# Editing a minibinder against a GIY-YIG/LAGLIDADG protein

This site asks a binder to cover aliphatic and aromatic side chains spread over helices and loops, while accommodating the charged groups and exposed backbone that lie among them. The target is a GIY-YIG/LAGLIDADG protein from leotiomyceta, or possibly one domain of it, and the binder is a 65-residue minibinder with four helices. All structures and outcomes here come from computation, with no affinity measured.

Target sequence: MEGLKKILSIKASMNRGLPEKLIKEFTNIIPTTRPELKYHLIPDPCWIAGFASGEGCLMVRVRDSYTSLTGSKVELIFQITQHTRDKILIISLINYLGCGKYRERKGGLAGDYLVYKLSDITDKIIPFFDKYPILGVKSLEYNDFKLVSNVMKNKGHLTIEGLNQIKQIQSGMNTNRSIEVPTTIS

Starting binder: SFLEEFMEESRKNPQMFRRVMKEFAKEDAPLALYAYRRLIGRMPDFDEKVAREVRREIKEELRKQ

The predicted pose of the binder on its target:
């Protein structure tokens, strides 16, 4: 194995032939018998982690609600947006994770994978990404999203103290979400 | 396996990963995006800045193709 590692390192430093090996490796994995599924197959859970690392949005929303004891309602949302041509991929994600819904946006150019039912967040989404982590998970929105999910799992969002805790976490998420912002990346 | 060795080398040398994936995307951008997701999901400790740059470069190639 050490000899193979050395050979790969040499070729990587030369940057020759390695892209061709990757193309071959991934072409052989994708079945050709159903070409409509070529890039919409979810091969394993790590692929979902990579997908969510680039495309996922974790949201905590606090809205006024006069019917709530605290005067506010908290919503946790996990969202992935794709062009409508990739609807099959989002349907595959619903089937794989066992939760979520597809909602096409007005105009027909985009659609959303949406998870907002609290039990789906706490029992399916969080356990999944605990096991298959999103890139940069240690200091980012996922940890804060998970913190809020734990408060809500214990019904803390139905108390003024828990609501205030959630609002404080939410405020930090907006600040931490802009870690990229010191340089406006376009 | 080849993929495991490639991922190990990529963690040590993120710029190698970027160069290789850029060439991959020039040849087949849809397949490069698929491969990117699979590889990044197996490297949650990978350089986040480089990962974002690679994703952006693949998506740029995807728009051309």
């Amino acid at each position: 194995m050490e000899g193979l590692k050395k050979i790969l390192s040499i070729k990587a430093s030369m940057n020759r032939g390695l892209p061709e090996k990757l193309i071959k490796e991934f072409t052989n994995i994708i079945p050709t018998t159903r070409p409509e599924l070529k890039y919409h197959l979810i091969p394993d859970p790590c692929w979902i982690a990579g997908f969510a690392s680039g495309e996922g949005c974790l949201m905590v929303r606090v809205r006024d609600s006069y019917t709530s004891l605290t005067g506010s309602k908290v919503e946790l949302i996990f969202q992935i947006t794709q062009h409508t041509r990739d609807k099959i991929l989002i349907i595959s994600l619903i089937n794989y994770l066992g939760c979520g819904k597809y909602r096409e946006r007005k105009g027909g150019l985009a659609g959303d994978y949406l998870v907002y039912k609290l039990s789906d967040i706490t029992d399916k989404i969080i356990p999944f990404f605990d096991k298959y982590p999103i890139l940069g998970v240690k200091s980012l929105e996922y940890n804060d999203f998970k913190l809020v999910s734990n408060v809500m799992k214990n019904k803390g969002h139905l108390t003024i103290e828990g609501l205030n805790q959630i609002k404080q976490i939410q405020s930090g998420m907006n600040t931490n979400r802009s870690i990229e912002v010191p340089t406006t990346i376009s | 396996s080849f993929l495991e060795e490639f991922m190990e080398e990529s963690r040590k040398n993120p710029q190698m990963f970027r160069r290789v994936m850029k060439e991959f995307a020039k040849e087949d951008a849809p397949l490069a995006l698929y491969a990117y997701r699979r590889l990044i999901g197996r490297m949650p400790d990978f350089d986040e800045k480089v990962a974002r740059e690679v994703r952006r470069e693949i998506k740029e190639e995807l728009r051309k193709q």

Each step edits the parent sequence, meaning the best design so far, and its edits carry forward only if they improve on it. Edited positions always belong to the binder.

## 1. L31V/R37Q

On helix 3, L31 rests against target I23, F26 and Y39, while R37 lies across target W47, G50 and F51 and forms a salt bridge with target E55. From what the model says, L31V/R37Q likely diminishes binding.

V31 only grazes target F26 and I30. Q37 keeps the arginine's packing partners and hydrogen-bonds to target W47, but the salt bridge is gone. Reduced hydrophobic cover, the lost charge pair or both could explain the drop.

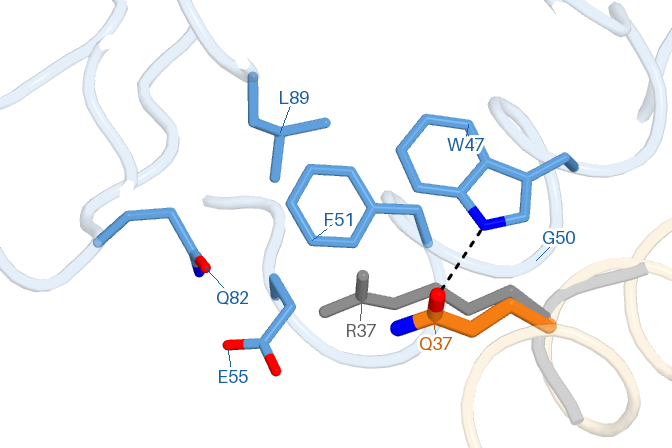
R37Q, with the old side chain in gray and the new one in orange, beside target W47, G50, F51 and E55 in blue. In every panel, a dashed line is a polar contact in that particular model; the text follows the consensus of the predictions, so the two can differ.

## 2. F24Y/P44L

F24 on helix 2 contacts target L22 and I23, and the loop residue P44 meets target P133. Scored the F24Y/P44L variant; predicted verdict strongly detrimental.

The binder can no longer be placed reliably, leaving no new contacts to read. A hydroxyl may be costly among aliphatic side chains, and removing proline may loosen the loop.

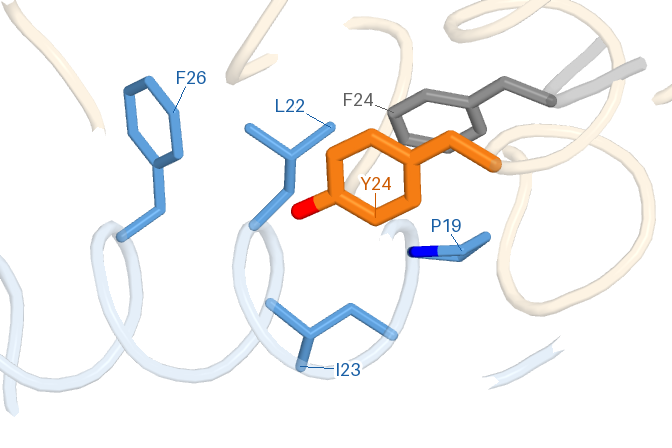
F24Y with target P19, L22, I23 and F26.

## 3. M16Y/R37Y

M16 on helix 2 just brushes target L18. R37 covers target W47, G50 and F51 and pairs with target E55. M16Y/R37Y, applied to this binder, is predicted to yield a much tighter binder, and the variant becomes the parent sequence.

Y16 now settles against target L18. Y37 retains the arginine's packing partners and both packs against and hydrogen-bonds to target E55. Tyrosine plausibly suits this spot because it offers a ring to the flat surface at the glycine and a hydroxyl to the carboxylate. Either edit, or both, may supply the gain.

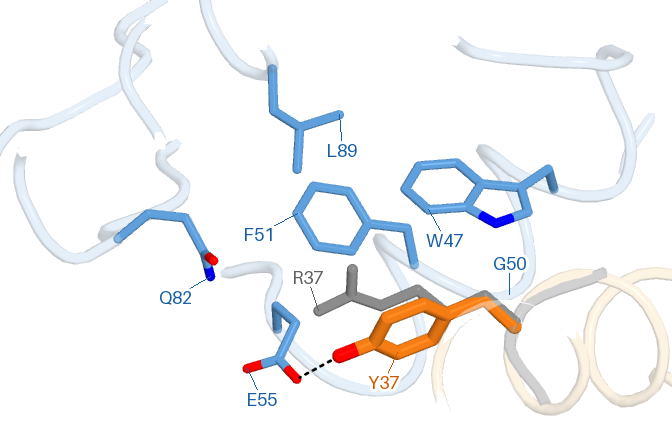
R37Y with target W47, G50, F51 and E55.

## 4. M21E/E48N

M21 on helix 2 lightly touches target L22. In the new parent sequence, E48 on helix 4 lies against target G136 and V137 and hydrogen-bonds to the latter's backbone. The model suggests that M21E/E48N greatly diminishes binding.

No dependable complex emerges. Glutamate at position 21 puts a charge near a leucine, and asparagine at 48 may be too short to engage the target loop in the same way.

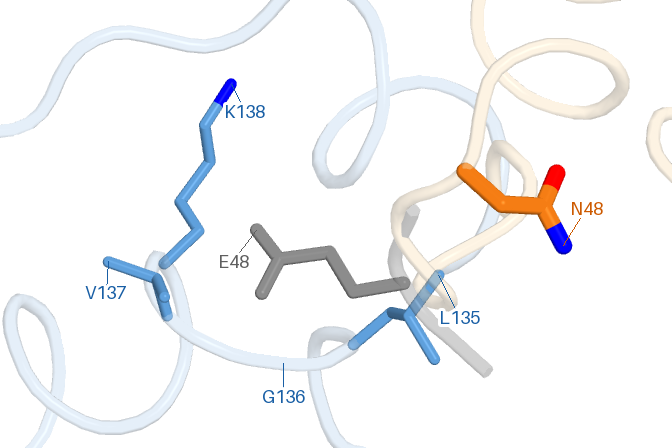
E48N, laid onto the parent's pose, near target L135, G136, V137 and K138.

## 5. Y37F/M43I

Y37 covers target W47, G50 and F51 and hydrogen-bonds to target E55, while the loop residue M43 skims target L135. Scored Y37F/M43I; the computed verdict is strongly detrimental.

The binding arrangement becomes uncertain. Phenylalanine keeps the ring but cannot donate a hydrogen bond, which fits a role for the polar link to target E55. The branched isoleucine could also disturb the binder's loop, so the hydroxyl's contribution is not isolated.

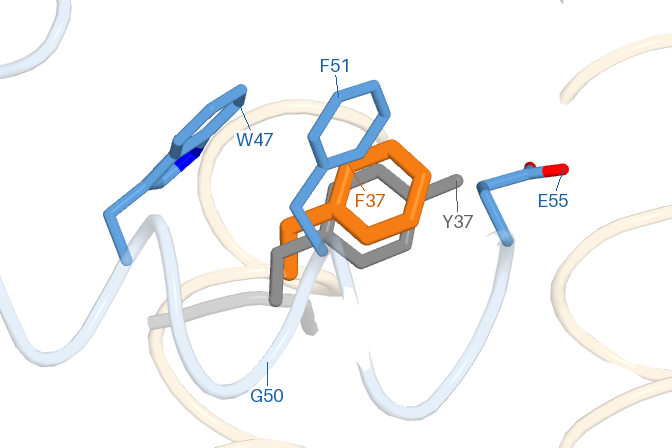
Y37F with target W47, G50, F51 and E55.

## 6. F6L/E48K

F6 on helix 1 sits against target L18 and L22, and E48 engages target G136 and V137. Applied to the parent sequence, F6L/E48K yields a much looser binder in the prediction.

The model finds no convincing placement. Leucine may cover the target's leucines less fully than a ring does, and the lysine side chain cannot take over as a hydrogen-bond acceptor.

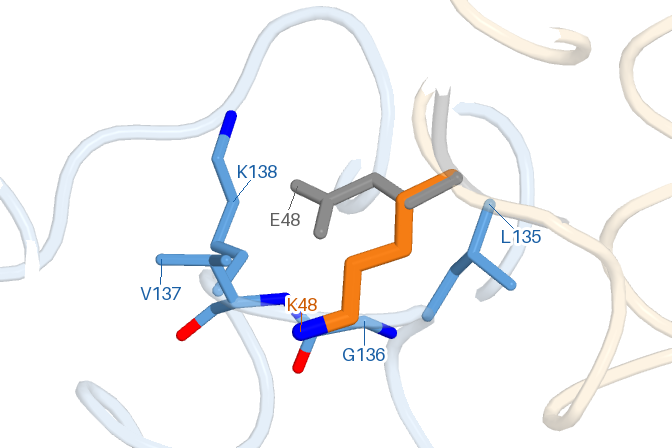
E48K, laid onto the parent's pose, near target L135, G136, V137 and K138.

## 7. I40N/M43F

I40 on helix 3 contacts target G50 and L135, and M43 sits at the edge of that same leucine. According to the model, I40N/M43F likely weakens binding by a large margin.

The complex is too uncertain to assign contacts. Asparagine probably serves a nonpolar surface poorly, since burying an amide costs it its water partners, and the rigid phenylalanine may crowd the loop.

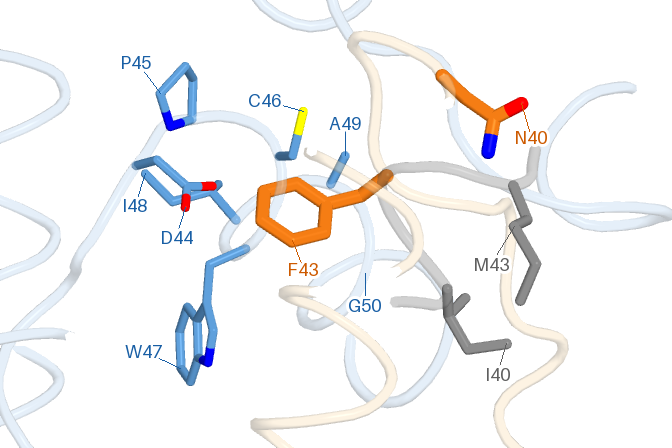
I40N/M43F, laid onto the parent's pose, near the target stretch from D44 to G50.

## 8. F2R/R38I

F2 on helix 1 spans target L18, K21, L22 and E25. R38 on helix 3 touches target F26 and forms a salt bridge with target D44. Scored the F2R/R38I variant; predicted verdict detrimental.

R2 retains only target K21, bringing like charges together. I38 loses the salt bridge but packs against target F26, D44 and W47. Repulsion and lost packing at position 2 offer a likely explanation, though position 38 may contribute.

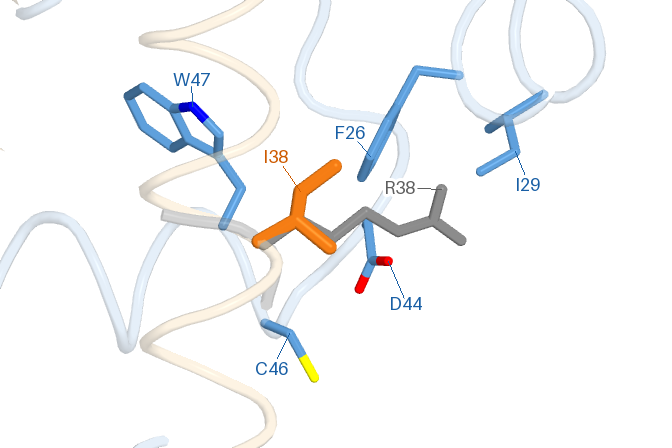
R38I with target F26, I29, D44, C46 and W47.

## 9. Y34I/A51M

Y34 on helix 3 nestles among target I30, Y39, P43 and W47, with hydrogen bonds involving backbone atoms to target L41 and W47. A51 on helix 4 scarcely reaches target L135. Y34I/A51M is expected to yield a much looser binder.

No trustworthy pose remains. Isoleucine probably cannot span the space that tyrosine fills, and methionine may need more room than the alanine site offers.

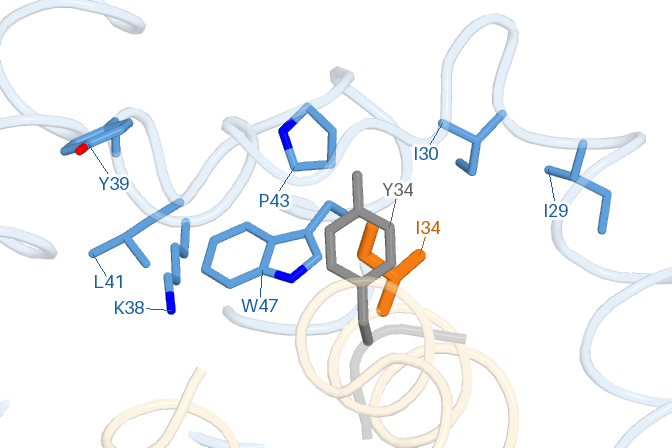
Y34I with target I30, Y39, L41, P43 and W47.

## 10. L3M/F24Y

L3 on helix 1 meets target E25 and F26, and F24 meets target L22 and I23. From what the model says, L3M/F24Y likely diminishes binding.

Both replacements keep those partners, and Y24 adds hydrogen bonds to the backbone of target L22 and I23. Elsewhere, binder F2, Y16 and R38 lose packing against target E25, L18 and D44, respectively. Accommodating the hydroxyl may cost more than its bonds return. F24Y has now fared poorly with two different companion edits, which casts suspicion on it.

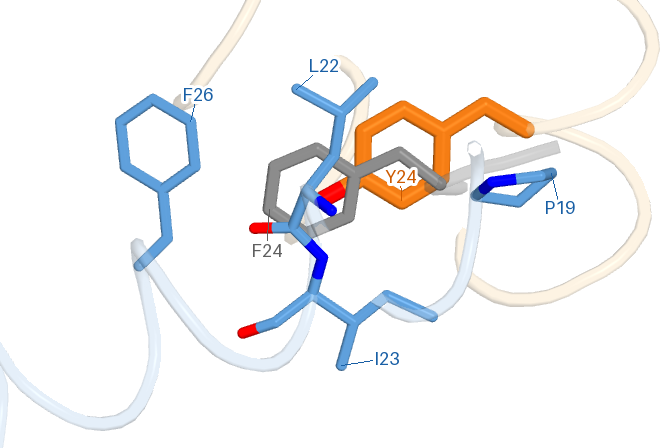
F24Y beside target P19, L22, I23 and F26.

## 11. Y16I/L31F

Y16 leans on target L18, and L31 on target I23, F26 and Y39. Scored Y16I/L31F; the modelled verdict is detrimental.

I16 contacts target I7 and I10 instead. F31 keeps target I23 and F26 but exchanges target Y39 for T27, I30 and K38, while binder R38 loses packing against target D44. The new neighbors apparently do not compensate for those given up.

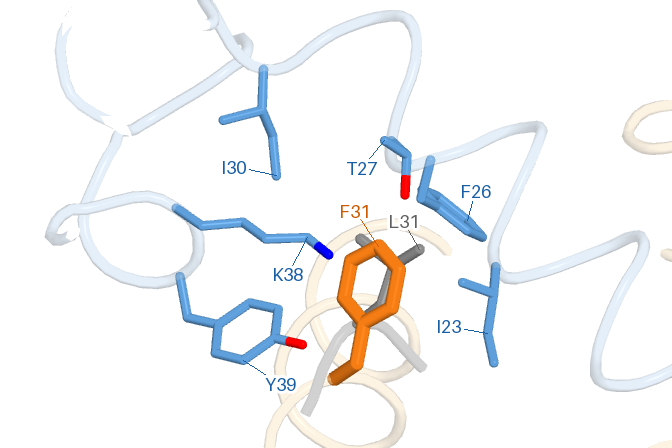
L31F with target I23, F26, T27, I30, K38 and Y39.

## 12. R38K/E48D

R38 packs against target F26 and D44, pairing with the latter's charge. E48 contacts target G136 and V137, including the valine's backbone. R38K/E48D, applied to this binder, yields a much looser predicted complex.

The salt bridge and backbone hydrogen bond both survive, but binder K38 no longer packs against target D44, nor binder D48 against target V137. Side-chain shape may therefore matter beyond charge, although these modest changes do not explain so large a drop.

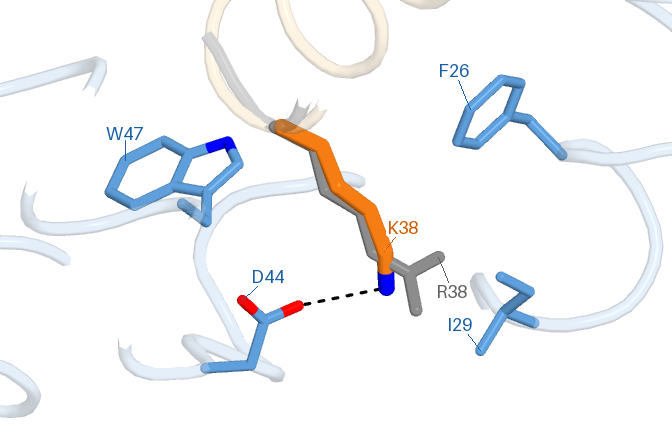
R38K with target F26, I29, D44 and W47.

## 13. F24L/D28F

F24 covers target L22 and I23, while the loop residue D28 makes glancing contact with target Y39. The model indicates that F24L/D28F likely diminishes binding sharply.

The binder shifts, placing L24 on target L18 and F26, and F28 on target L135. Binder F2, Y16 and V20 all lose their packing on target L18. The smaller leucine or the added ring may favor an arrangement that breaks up this hydrophobic cluster.

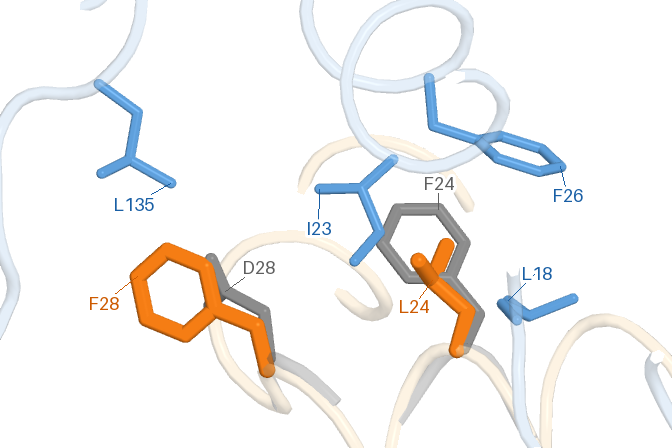
F24L/D28F, with the old binder laid onto the new pose, near target L18, I23, F26 and L135.

## 14. F2Y/L31F

F2 lies over target L18, K21, L22 and E25, and L31 over target I23, F26 and Y39. Scored the F2Y/L31F variant; computed verdict detrimental.

Y2 hydrogen-bonds to target K21 but gives up target L22 and E25. F31 keeps the leucine's partners, yet binder Y16, E27 and R38 lose packing on target L18, I23 and D44, respectively. Despite added contacts with target P43 and I185, the bulkier residues may seat the binder less well, consistent with L31F in step 11.

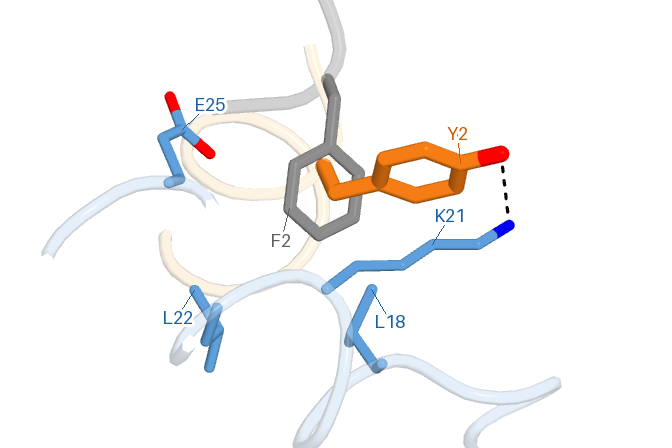
F2Y with target L18, K21, L22 and E25.

## 15. A35L/I40Y

On helix 3, A35 faces target F26, and I40 faces target G50 and L135. Applying A35L/I40Y yields what is predicted to be a far looser binder.

The model cannot settle on a binding mode. Both edits enlarge side chains that already meet the target, so crowding is a reasonable guess.

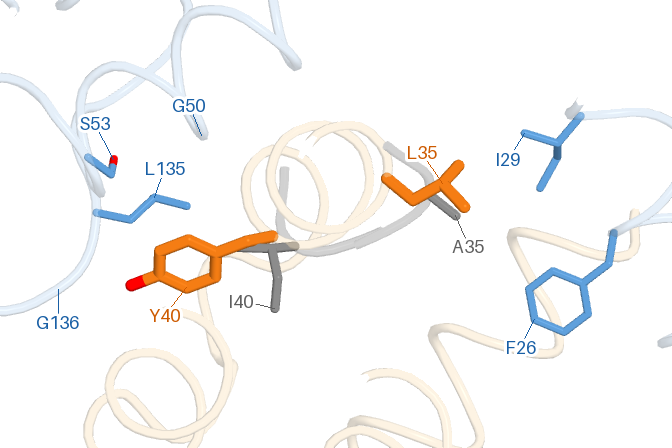
A35L/I40Y with target F26, I29, G50, S53, L135 and G136.

## 16. R19H/E48W

R19 on helix 2 grazes target N15. E48 touches target G136 and hydrogen-bonds to the backbone of target V137. From what the model says, R19H/E48W likely causes a large loss of binding.

H19 has no consistent partner. W48 spreads over target S53, L135, G136 and V137 without the hydrogen bond, and binder P44 leaves target P133. Every replacement tried for E48 has accompanied a large loss, suggesting that its length and charge together suit this loop, though none was tested alone.

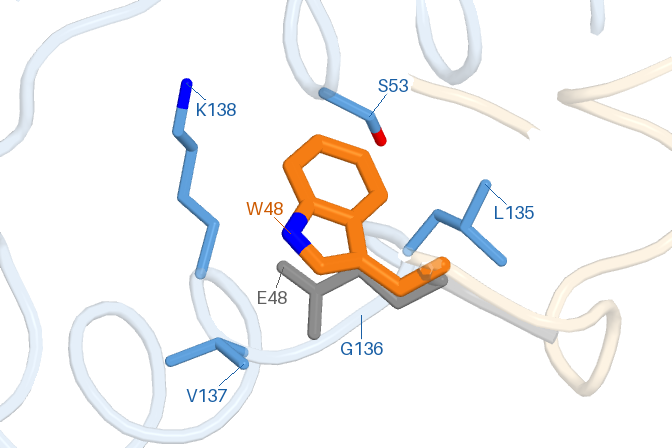
E48W with target S53, L135, G136, V137 and K138.

## 17. L3V/R38Y

L3 contacts target E25 and F26. R38 also touches target F26 and forms its salt bridge with target D44. L3V/R38Y, applied to this binder, is predicted to yield a tighter binder, and it becomes the parent sequence.

V3 keeps the leucine's partners. Y38 gives up the salt bridge and packs among target F26, I29 and W47, while binder F24 gains target F26 and binder L31 gains target I30. A ring may fill this hydrophobic patch better than arginine, lysine or isoleucine, although the smaller valine could also help the binder settle.

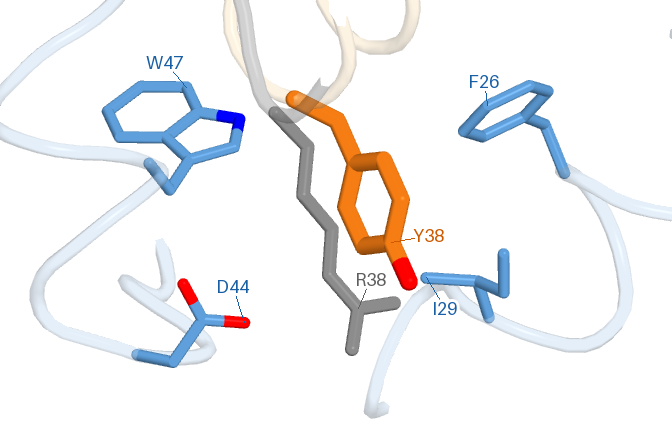
R38Y with target F26, I29, D44 and W47.

## The best design

The best design carries L3V/M16Y/R37Y/R38Y from steps 3 and 17. It is predicted to bind far better than the starting binder, and its interface is modelled with confidence.

Final binder: SFVEEFMEESRKNPQYFRRVMKEFAKEDAPLALYAYYYLIGRMPDFDEKVAREVRREIKEELRKQ

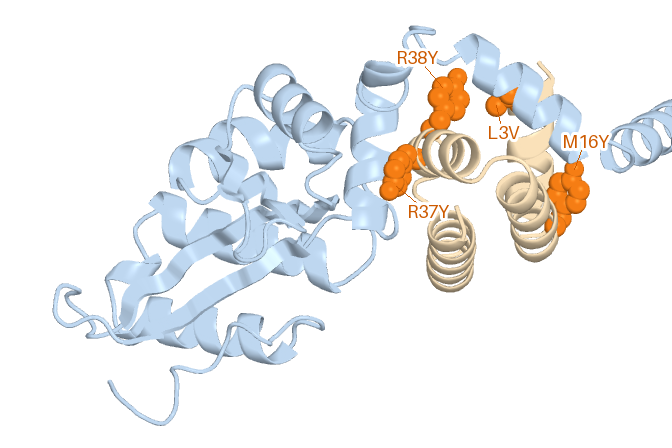
The whole final complex, with the target in pale blue, the binder in pale orange and the side chains that differ from the start as orange spheres.

## What this target wants

Because the edits came in pairs, preferences at single positions are inferences. The predictions favor an aromatic face on binder helix 3, with Y34, Y37 and Y38 gathered around target W47. Position 37 appears to want both a ring and a donor for target E55, which binder R55 and K59 also engage. Position 38 can trade its charge for a ring, while binder R42 still pairs with target D44.

Against target L18, L22, I23 and F26, the predictions favor close nonpolar packing: phenylalanine at binder positions 2, 6 and 24, tyrosine at 16, valine at 3, leucine at 31 and alanine at 35. Near the target loop from P133 to V137, they favor keeping binder I40, P44 and E48.

They disfavor designs that add positive charge beside target K21, put polar groups in place of nonpolar contacts at binder positions 2, 24 or 40, enlarge positions 31, 35 or 40, or replace E48. An added hydrogen bond or a conserved charge is no assurance of better predicted binding when the surrounding packing is lost.